A minibinder against molybdopterin synthase subunit MoaD

The surface covered by this binder was a patch of exposed, largely hydrophobic strands, bordered by polar loops and running out toward the target's C-terminal tail. The target was MoaD, a molybdopterin synthase subunit from Actinomycetes. Every structure and every conclusion about binding here came from computation, with nothing measured.

Target sequence: MPKIFVPTIMRKHTANQSAVEVAGSTVSEAIDNLLVSYPTVGELLRGSDGRLRAYLNVFVNGDDIRGLDGEQTGLTEKDEVLVLPAMAGG

The starting binder, 87 residues long: PRIVTVILTFPEDIVEEDPLTVLAKYVLKSLKEGKLTESRLMRIGEAMFGYANIEYGLGYKNPRVLDVKAYVENGKLIIEFTVRVED

Computed backbone of the complex, before any changes:
């Protein structure tokens, strides 16, 4: 299964796990499955409109998904997904 | 605003424990494979610095990463950040 790494602020919503294995063939699907398992993380990841919050950076194996296919970026069982708040800097 | 230099150092046998160490491992892998472009390093570095600033308590106000350098020296991965910060 792909593995989603979360920052410390989200860990209280993922049973104190720094990484959670979830099913999903795309970033979008993996995030949706994460939210099924840990619904309280939802307010940190998706807005009320169901879209990923614009301040999040998401990486697949070290590559920013903005340079790939965004949320539709394909995942394999060994892929590592990072979800991070972008730094406010301007 | 002022410009600061911040250096993060990792052993070559990086253990993935959080987003910072996961990104560091991919930087090291890409360096060793000769596939680390400046644009990719900049994007990874912005995320690494942002995480470290909050989670490792660097505490800089409104940081903007201007430059990132990464290299291996004496068996360590070294990542140097040039960052514009506010007072």
């Amino acid at each position: 299964m792909p593995k989603i790494f979360v920052p410390t602020i989200m860990r209280k919503h993922t049973a104190n796990q720094s990484a959670v294995e979830v099913a999903g063939s795309t970033v979008s699907e993996a995030i949706d499955n994460l939210l099924v398992s840990y619904p309280t993380v939802g307010e940190l990841l998706r807005g009320s409109d169901g879209r990923l919050r614009a301040y999040l950076n998401v990486f697949v194996n070290g590559d920013d998904i903005r340079g790939l296919d965004g949320e539709q970026t394909g995942l394999t069982e060994k892929d590592e997904v990072l979800v991070l708040p972008a730094m406010a800097g301007g | 605003p002022r410009i600061v230099t911040v250096i993060l150092t990792f052993p070559e046998d990086i253990v993935e424990e959080d987003p910072l160490t996961v990104l560091a491992k991919y930087v090291l892998k890409s360096l060793k494979e000769g596939k680390l472009t400046e644009s990719r390093l900049m994007r990874i570095g912005e995320a690494m610095f942002g995480y470290a600033n909050i989670e490792y308590g660097l505490g800089y106000k409104n940081p903007r990463v201007l430059d990132v350098k990464a290299y291996v020296e004496n068996g360590k991965l070294i990542i140097e950040f040039t960052v514009r910060v506010e007072d």

The binder's first helix lay across target Phe5, Phe59, Leu82 and Leu84. Its second helix stretched from target Asp63 and Asp64 to Pro7 and Thr8, and a following loop met the tail near target Met87. Each trial made substitutions in the template, meaning the best binder up to that point.

1. E16A+D18E+F49I+I54V in the binder was expected to raise affinity for the target. Binder loop residue Glu16 had sat near the like-charged target Glu80, and alanine plausibly relieved that repulsion. Binder Lys25 also gained a salt bridge to Glu80. The new Glu18 grazed target Phe5, while in the second helix Val54 brushed target Ala88 and Ile49 made no lasting contact. No single substitution could be credited, and all four entered the template.

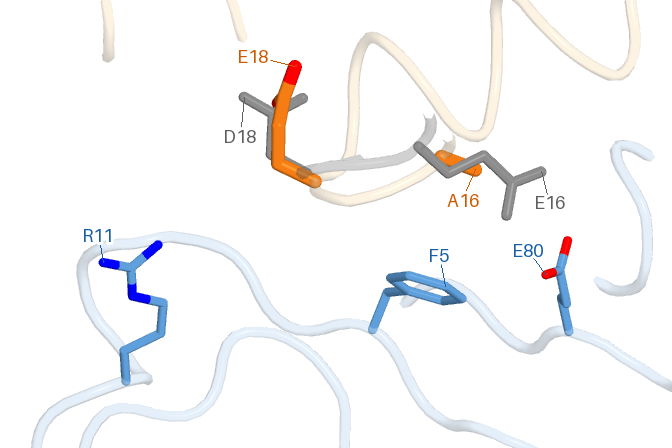
E16A and D18E near target Phe5, Arg11 and Glu80, with old side chains in gray, new ones in orange and target residues in blue. The close-ups each come from a single predicted structure, whose polar contacts are dashed; a bond that most other predictions lack is treated as absent in the text.

2. For E18L+G50T+Y51K+P63K, the predicted binding verdict was strongly unfavorable. No reliable complex emerged, so new contacts could not be read. In the template, binder Tyr51 had rested on target Pro7 and Leu84, and binder Pro63 on target Met87. Putting lysines against these nonpolar partners may have been costly. The template stood.

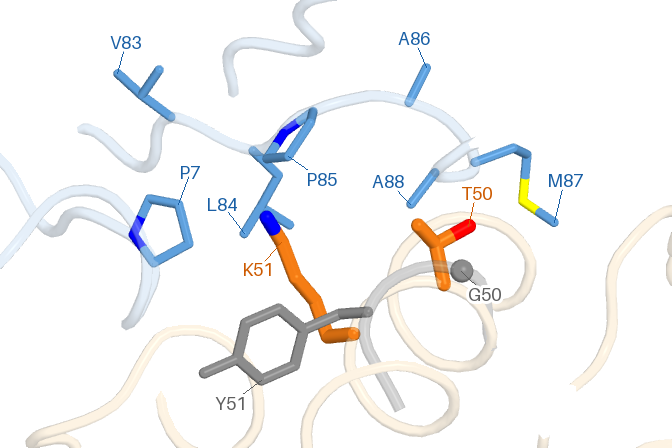
Y51K and G50T, overlaid on the earlier pose, near target Pro7, Leu84, Pro85 and Met87.

3. The model estimated that E17V+V65I left binding about the same. Binder residue 17 hydrogen-bonded to target Ser18 through the backbone, which valine could do as well as glutamate. Residue 65, on the binder's second strand, had no persistent target contact in either form. Neither substitution was kept.

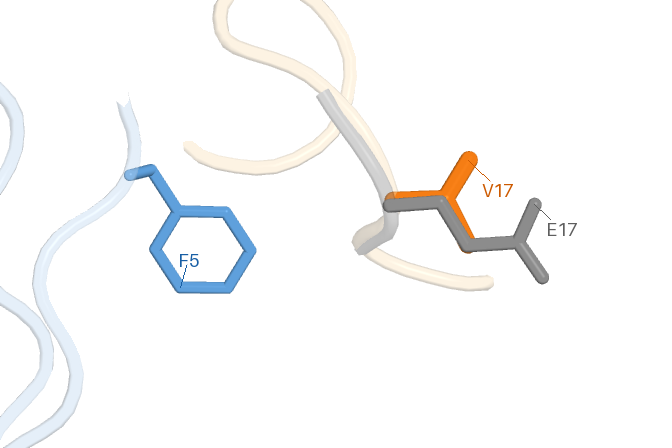
E17V beside target Phe5.

4. Following A47G+G50A, the binder was predicted to hold the target more tightly. In the second helix, Gly47 gave up alanine's close contact with target Phe59, while Ala50 settled against target Met87, which glycine had only skimmed. Binder Glu46 also reached Met87, and Pro19 and Val22 gained contact with target Phe5 and Leu82, respectively, although Tyr51 left target Pro7. Shifting a methyl group one turn along the helix may have seated the binder better. The pair joined the template.

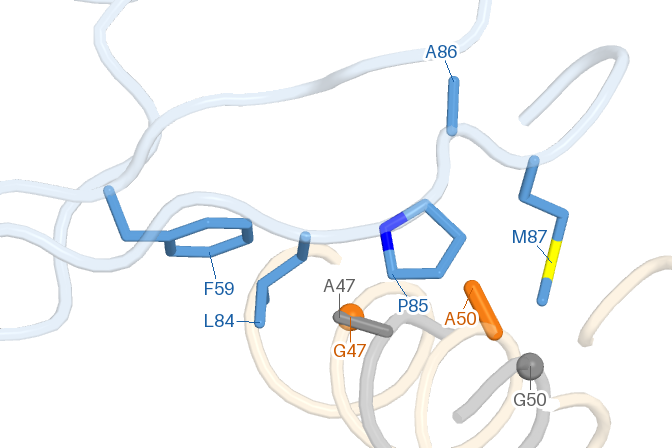
A47G and G50A near target Phe59, Leu84 and Met87.

5. With E18H+A50D+E55R+R64F, the complex was expected to form far less readily. The prediction found no dependable arrangement. Aspartate put a charge where binder Ala50 had met the nonpolar target Met87, and arginine replaced binder Glu55, which had hydrogen-bonded to both the side chain and backbone of target Thr8. Either could have done harm, and the set was dropped.

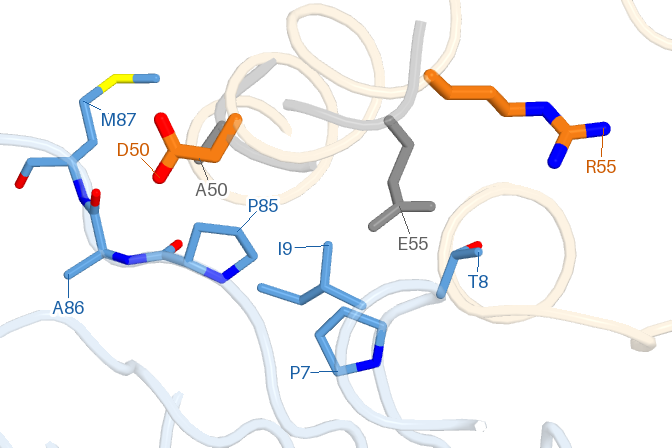
E55R and A50D, overlaid on the earlier pose, near target Thr8 and Met87.

6. E17V+E18D was expected to lower affinity. Binder Val17 made a backbone hydrogen bond to target Ser18, and Asp18 grazed target Phe5 just as Glu18 had. Since E17V had been tolerated in trial 3, suspicion fell on the shorter acid at position 18, but the contacts did not explain the loss. The template was unchanged.

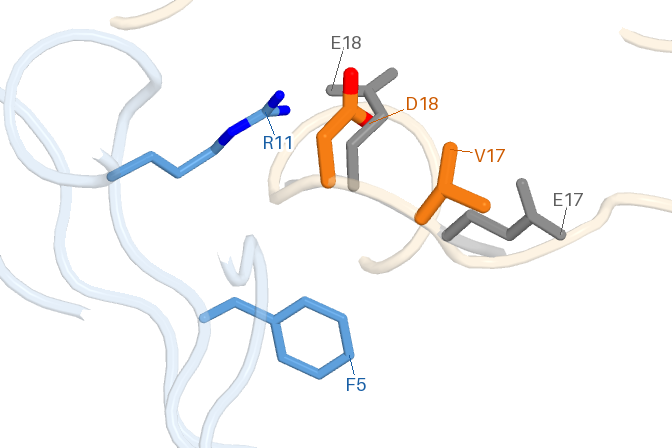
E17V and E18D near target Phe5 and Arg11.

7. When E17V+V65I was tried on this newer template, the predicted verdict was neutral. Binder Val17 again made the backbone bond to target Ser18. Residue 65 now lay against target Met87, a contact that the similarly branched valine and isoleucine both supplied. Binder Glu55 lost touch with target Pro7 at no evident cost. The pair was not adopted.

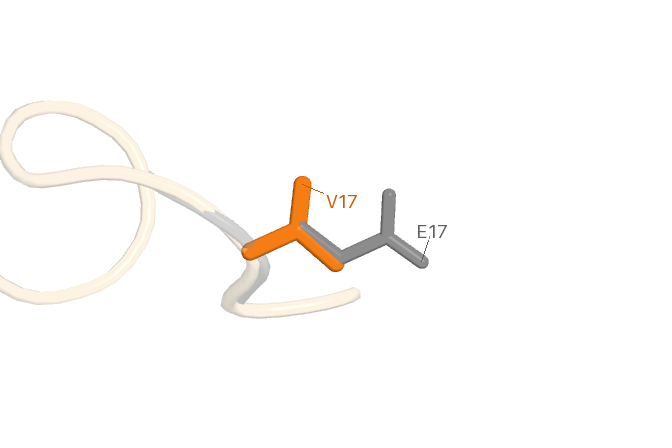
E17V, with no target residue near enough to be drawn.

8. The model estimated that E17Q+E18R+L23M+I44K diminished binding. Binder Met23 kept leucine's contacts with target Phe59 and Leu82 and added Gly62. Lys44, in the second helix, gained a salt bridge to target Asp63 and a hydrogen bond to the Gly62 backbone. However, binder Arg40 lost its own bridge to Asp63 and its bond to the target Asn61 backbone, so the lysine seemed merely to displace it. Binder Arg18 also brought positive charge close to target Arg11. The template stayed.

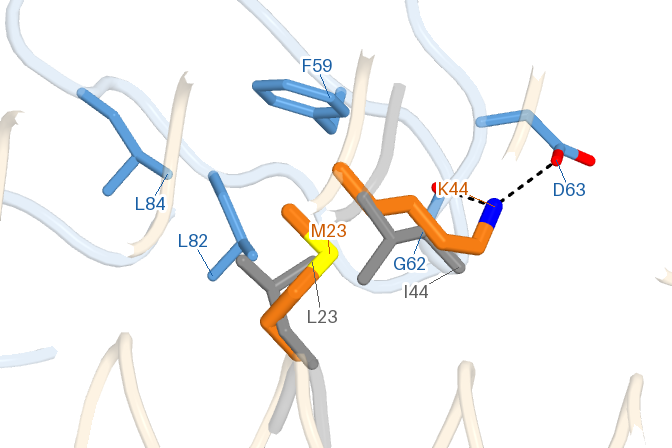
L23M and I44K near target Phe59, Gly62, Asp63 and Leu82.

9. After E18R+P19K+V22I+V54N, the binder was predicted to hold the target much less tightly. It had no trustworthy placement. Binder Pro19 and Val22, in the first helix, had together covered target Phe5, Leu82 and Leu84, and binder Val54 had met target Pro85. Lysine and asparagine probably suited these greasy surfaces poorly, though the blame could not be divided. Nothing was carried forward.

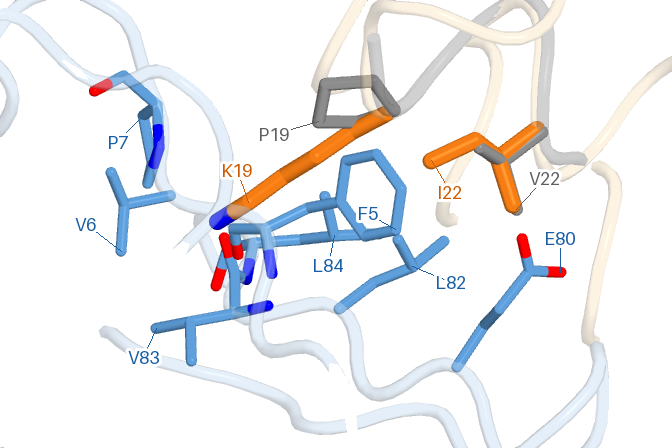
V22I and P19K, overlaid on the earlier pose, near target Phe5, Leu82 and Leu84.

10. With E17L+E18M, the complex was expected to form less readily. Both hydrophobic side chains stayed at the fringe, binder Leu17 brushing target Phe5 and Ser18, and Met18 brushing target Arg11 and Ser18. Meanwhile binder Pro19 slipped from target Phe5, and binder Glu55 from target Pro7. This partly polar rim apparently offered little for the new groups to bury against, and they were discarded.

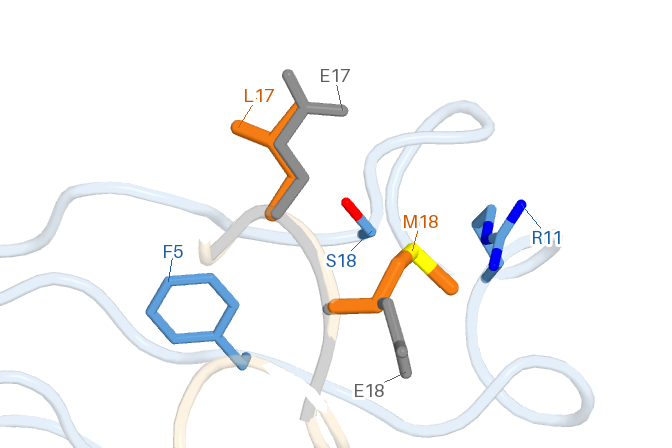
E17L and E18M near target Phe5, Arg11 and Ser18.

11. A16F+P19I+E55Q+V65Y was expected to reduce affinity. Binder Ile19 covered more than proline had, adding target Val6 and Val83, while Phe16 only skimmed target Thr8. But Gln55 lost the hydrogen bonds to Thr8, which binder Glu17 picked up instead, and binder residues 46, 49, 50 and 65 all lost their hold on target Met87. The gains in one region seemingly failed to pay for releasing the tail. The template was retained.

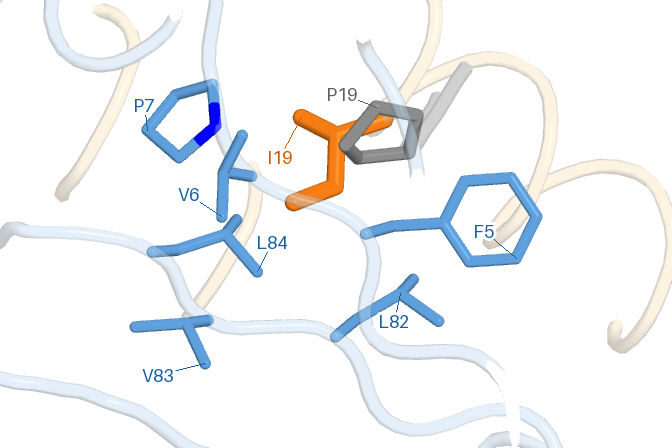
P19I near target Phe5, Val6, Leu82, Val83 and Leu84.

12. For G47M+R64W, the computed verdict was strongly unfavorable. No credible complex was obtained. Binder Gly47 had lain just over target Phe59 and Leu84, where methionine may have had no room. Tryptophan also added bulk where binder Arg64 had lightly touched the target's tail, so the cause remained uncertain. Both were rejected.

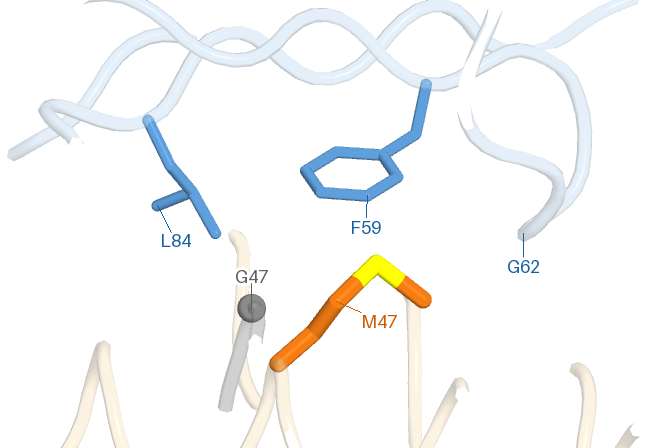
G47M near target Phe59, Gly62 and Leu84.

13. The model estimated that Y51T+V65I boosted binding. Binder Thr51, like the tyrosine before it, only brushed target Leu84 and Pro85, and Ile65 kept valine's contact with target Met87. Elsewhere, binder Glu18 gained a salt bridge to target Arg11, while Pro19 left target Phe5. Because V65I had twice been part of a neutral pair, the smaller residue at 51 was the likelier cause, perhaps by letting the binder shift slightly. Both went into the template.

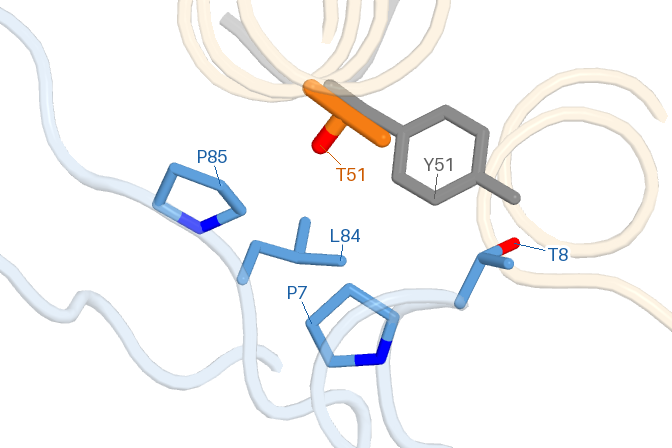
Y51T near target Pro7, Thr8, Leu84 and Pro85.

14. Following A16E+T51Y, the binder was predicted to hold the target far less tightly. Both substitutions restored starting residues. Binder Tyr51 regained close contact with target Pro7 and Leu84, but Glu16 again faced the like charge of target Glu80, and the bridge from binder Glu18 to target Arg11 disappeared. That bridge had come with Thr51 and left with it, although the two reversals could not be separated. The template kept Ala16 and Thr51.

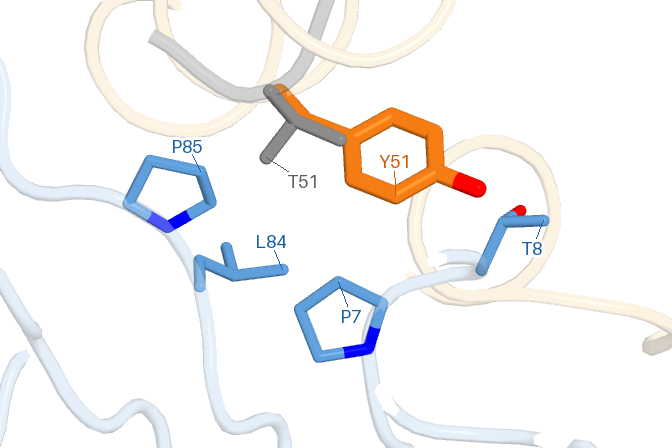
T51Y near target Pro7, Thr8, Leu84 and Pro85.

15. With E18Y+E46W, the complex was expected to form much less readily. The binder could not be placed with confidence. Tyrosine removed the charge that binder Glu18 had offered target Arg11, and tryptophan may have crowded the spot where binder Glu46 had lain along target Met87. Neither was retained.

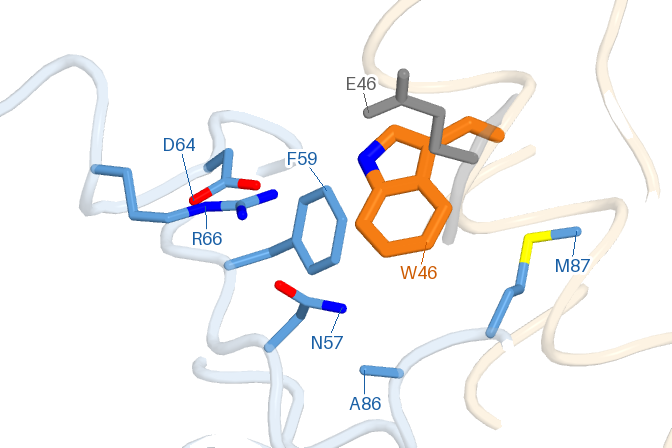
E46W near target Phe59, Asp64, Arg66 and Met87.

16. E17D+E18D+E55D+I65V, which shortened four side chains, was expected to lower affinity. Binder Asp55 preserved the hydrogen bonds to target Thr8. However, Asp17 lost the backbone bond to target Ser18, Asp18 no longer bridged to target Arg11, and Val65 only grazed target Met87. New contacts from binder Pro19 and Val54 evidently did not compensate. As in trial 6, reach seemed to matter at position 18. The template held.

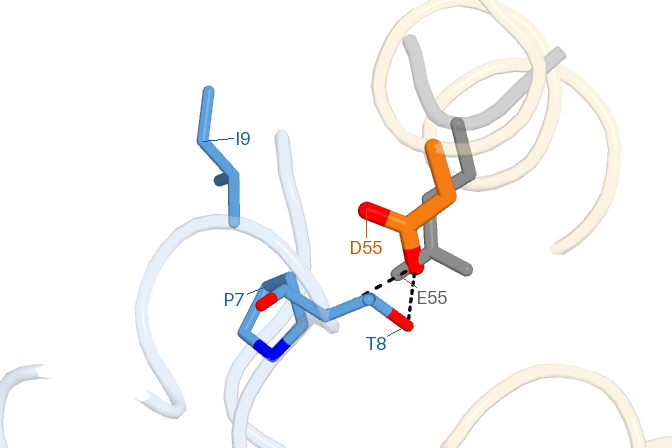
E55D near target Pro7, Thr8 and Ile9.

17. For E17Y+A50D+E55G+P63M, the predicted verdict was strongly unfavorable. No convincing pose remained. Binder Ala50 had nestled against target Pro85, Ala86 and Met87, an unpromising place for a charge, and glycine at 55 left no side chain to bond with target Thr8. Binder Pro63, another partner of Met87, was replaced too. As in trial 5, positions 50 and 55 changed together, so neither could be singled out. The set was abandoned.

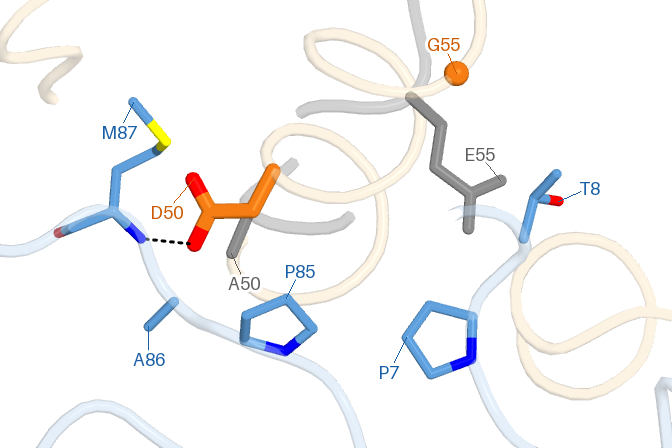
A50D and E55G, with target Pro7, Thr8, Pro85, Ala86 and Met87.

The best design overall was the template from trial 13, carrying E16A+D18E+A47G+F49I+G50A+Y51T+I54V+V65I. It was predicted to bind far better than the starting binder, with a confidently modelled interface.

Final sequence: PRIVTVILTFPEDIVAEEPLTVLAKYVLKSLKEGKLTESRLMRIGEGMIATANVEYGLGYKNPRILDVKAYVENGKLIIEFTVRVED

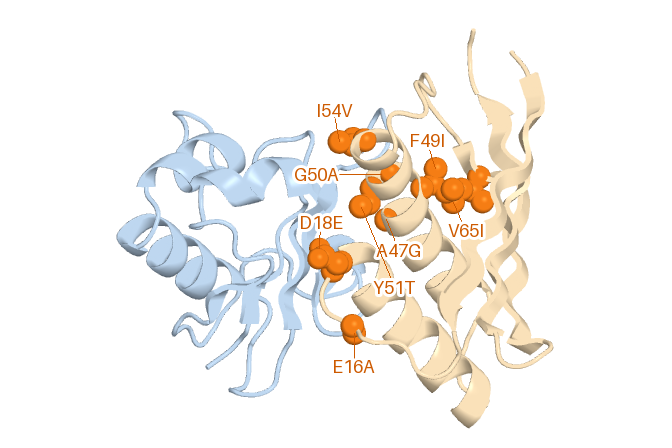
The whole final complex, with the target in pale blue, the binder in pale orange and side chains that differ from the start as orange spheres.

So what did this target want? The predictions favored a close nonpolar fit in two places. Binder Pro19, Val22 and Leu23 covered target Phe5, Phe59, Leu82 and Leu84. Binder Ile49, Ala50, Val54, Pro63 and Ile65, with the flank of Glu46, held the tail from target Pro85 to Met87. Small residues were favored along the second helix, namely Gly47, Ala50 and Thr51.

Around the rim, the predictions favored polar partners with enough reach: binder Glu18 for target Arg11, Lys25 for target Glu80, Tyr26 for target Asn61 and Glu80, Arg40 and Arg43 for target Asp63 and Asp64, and an acid at 55 for target Thr8. Binder position 17 bonded through its backbone and accepted valine.

Mostly on the evidence of combined substitutions, the predictions argued against charges at binder positions 19, 50 and 63, bulk at 46, 47 and 51, an acid at 16 facing target Glu80, a lysine at 44 competing with binder Arg40, and any of the replacements tried for Glu18.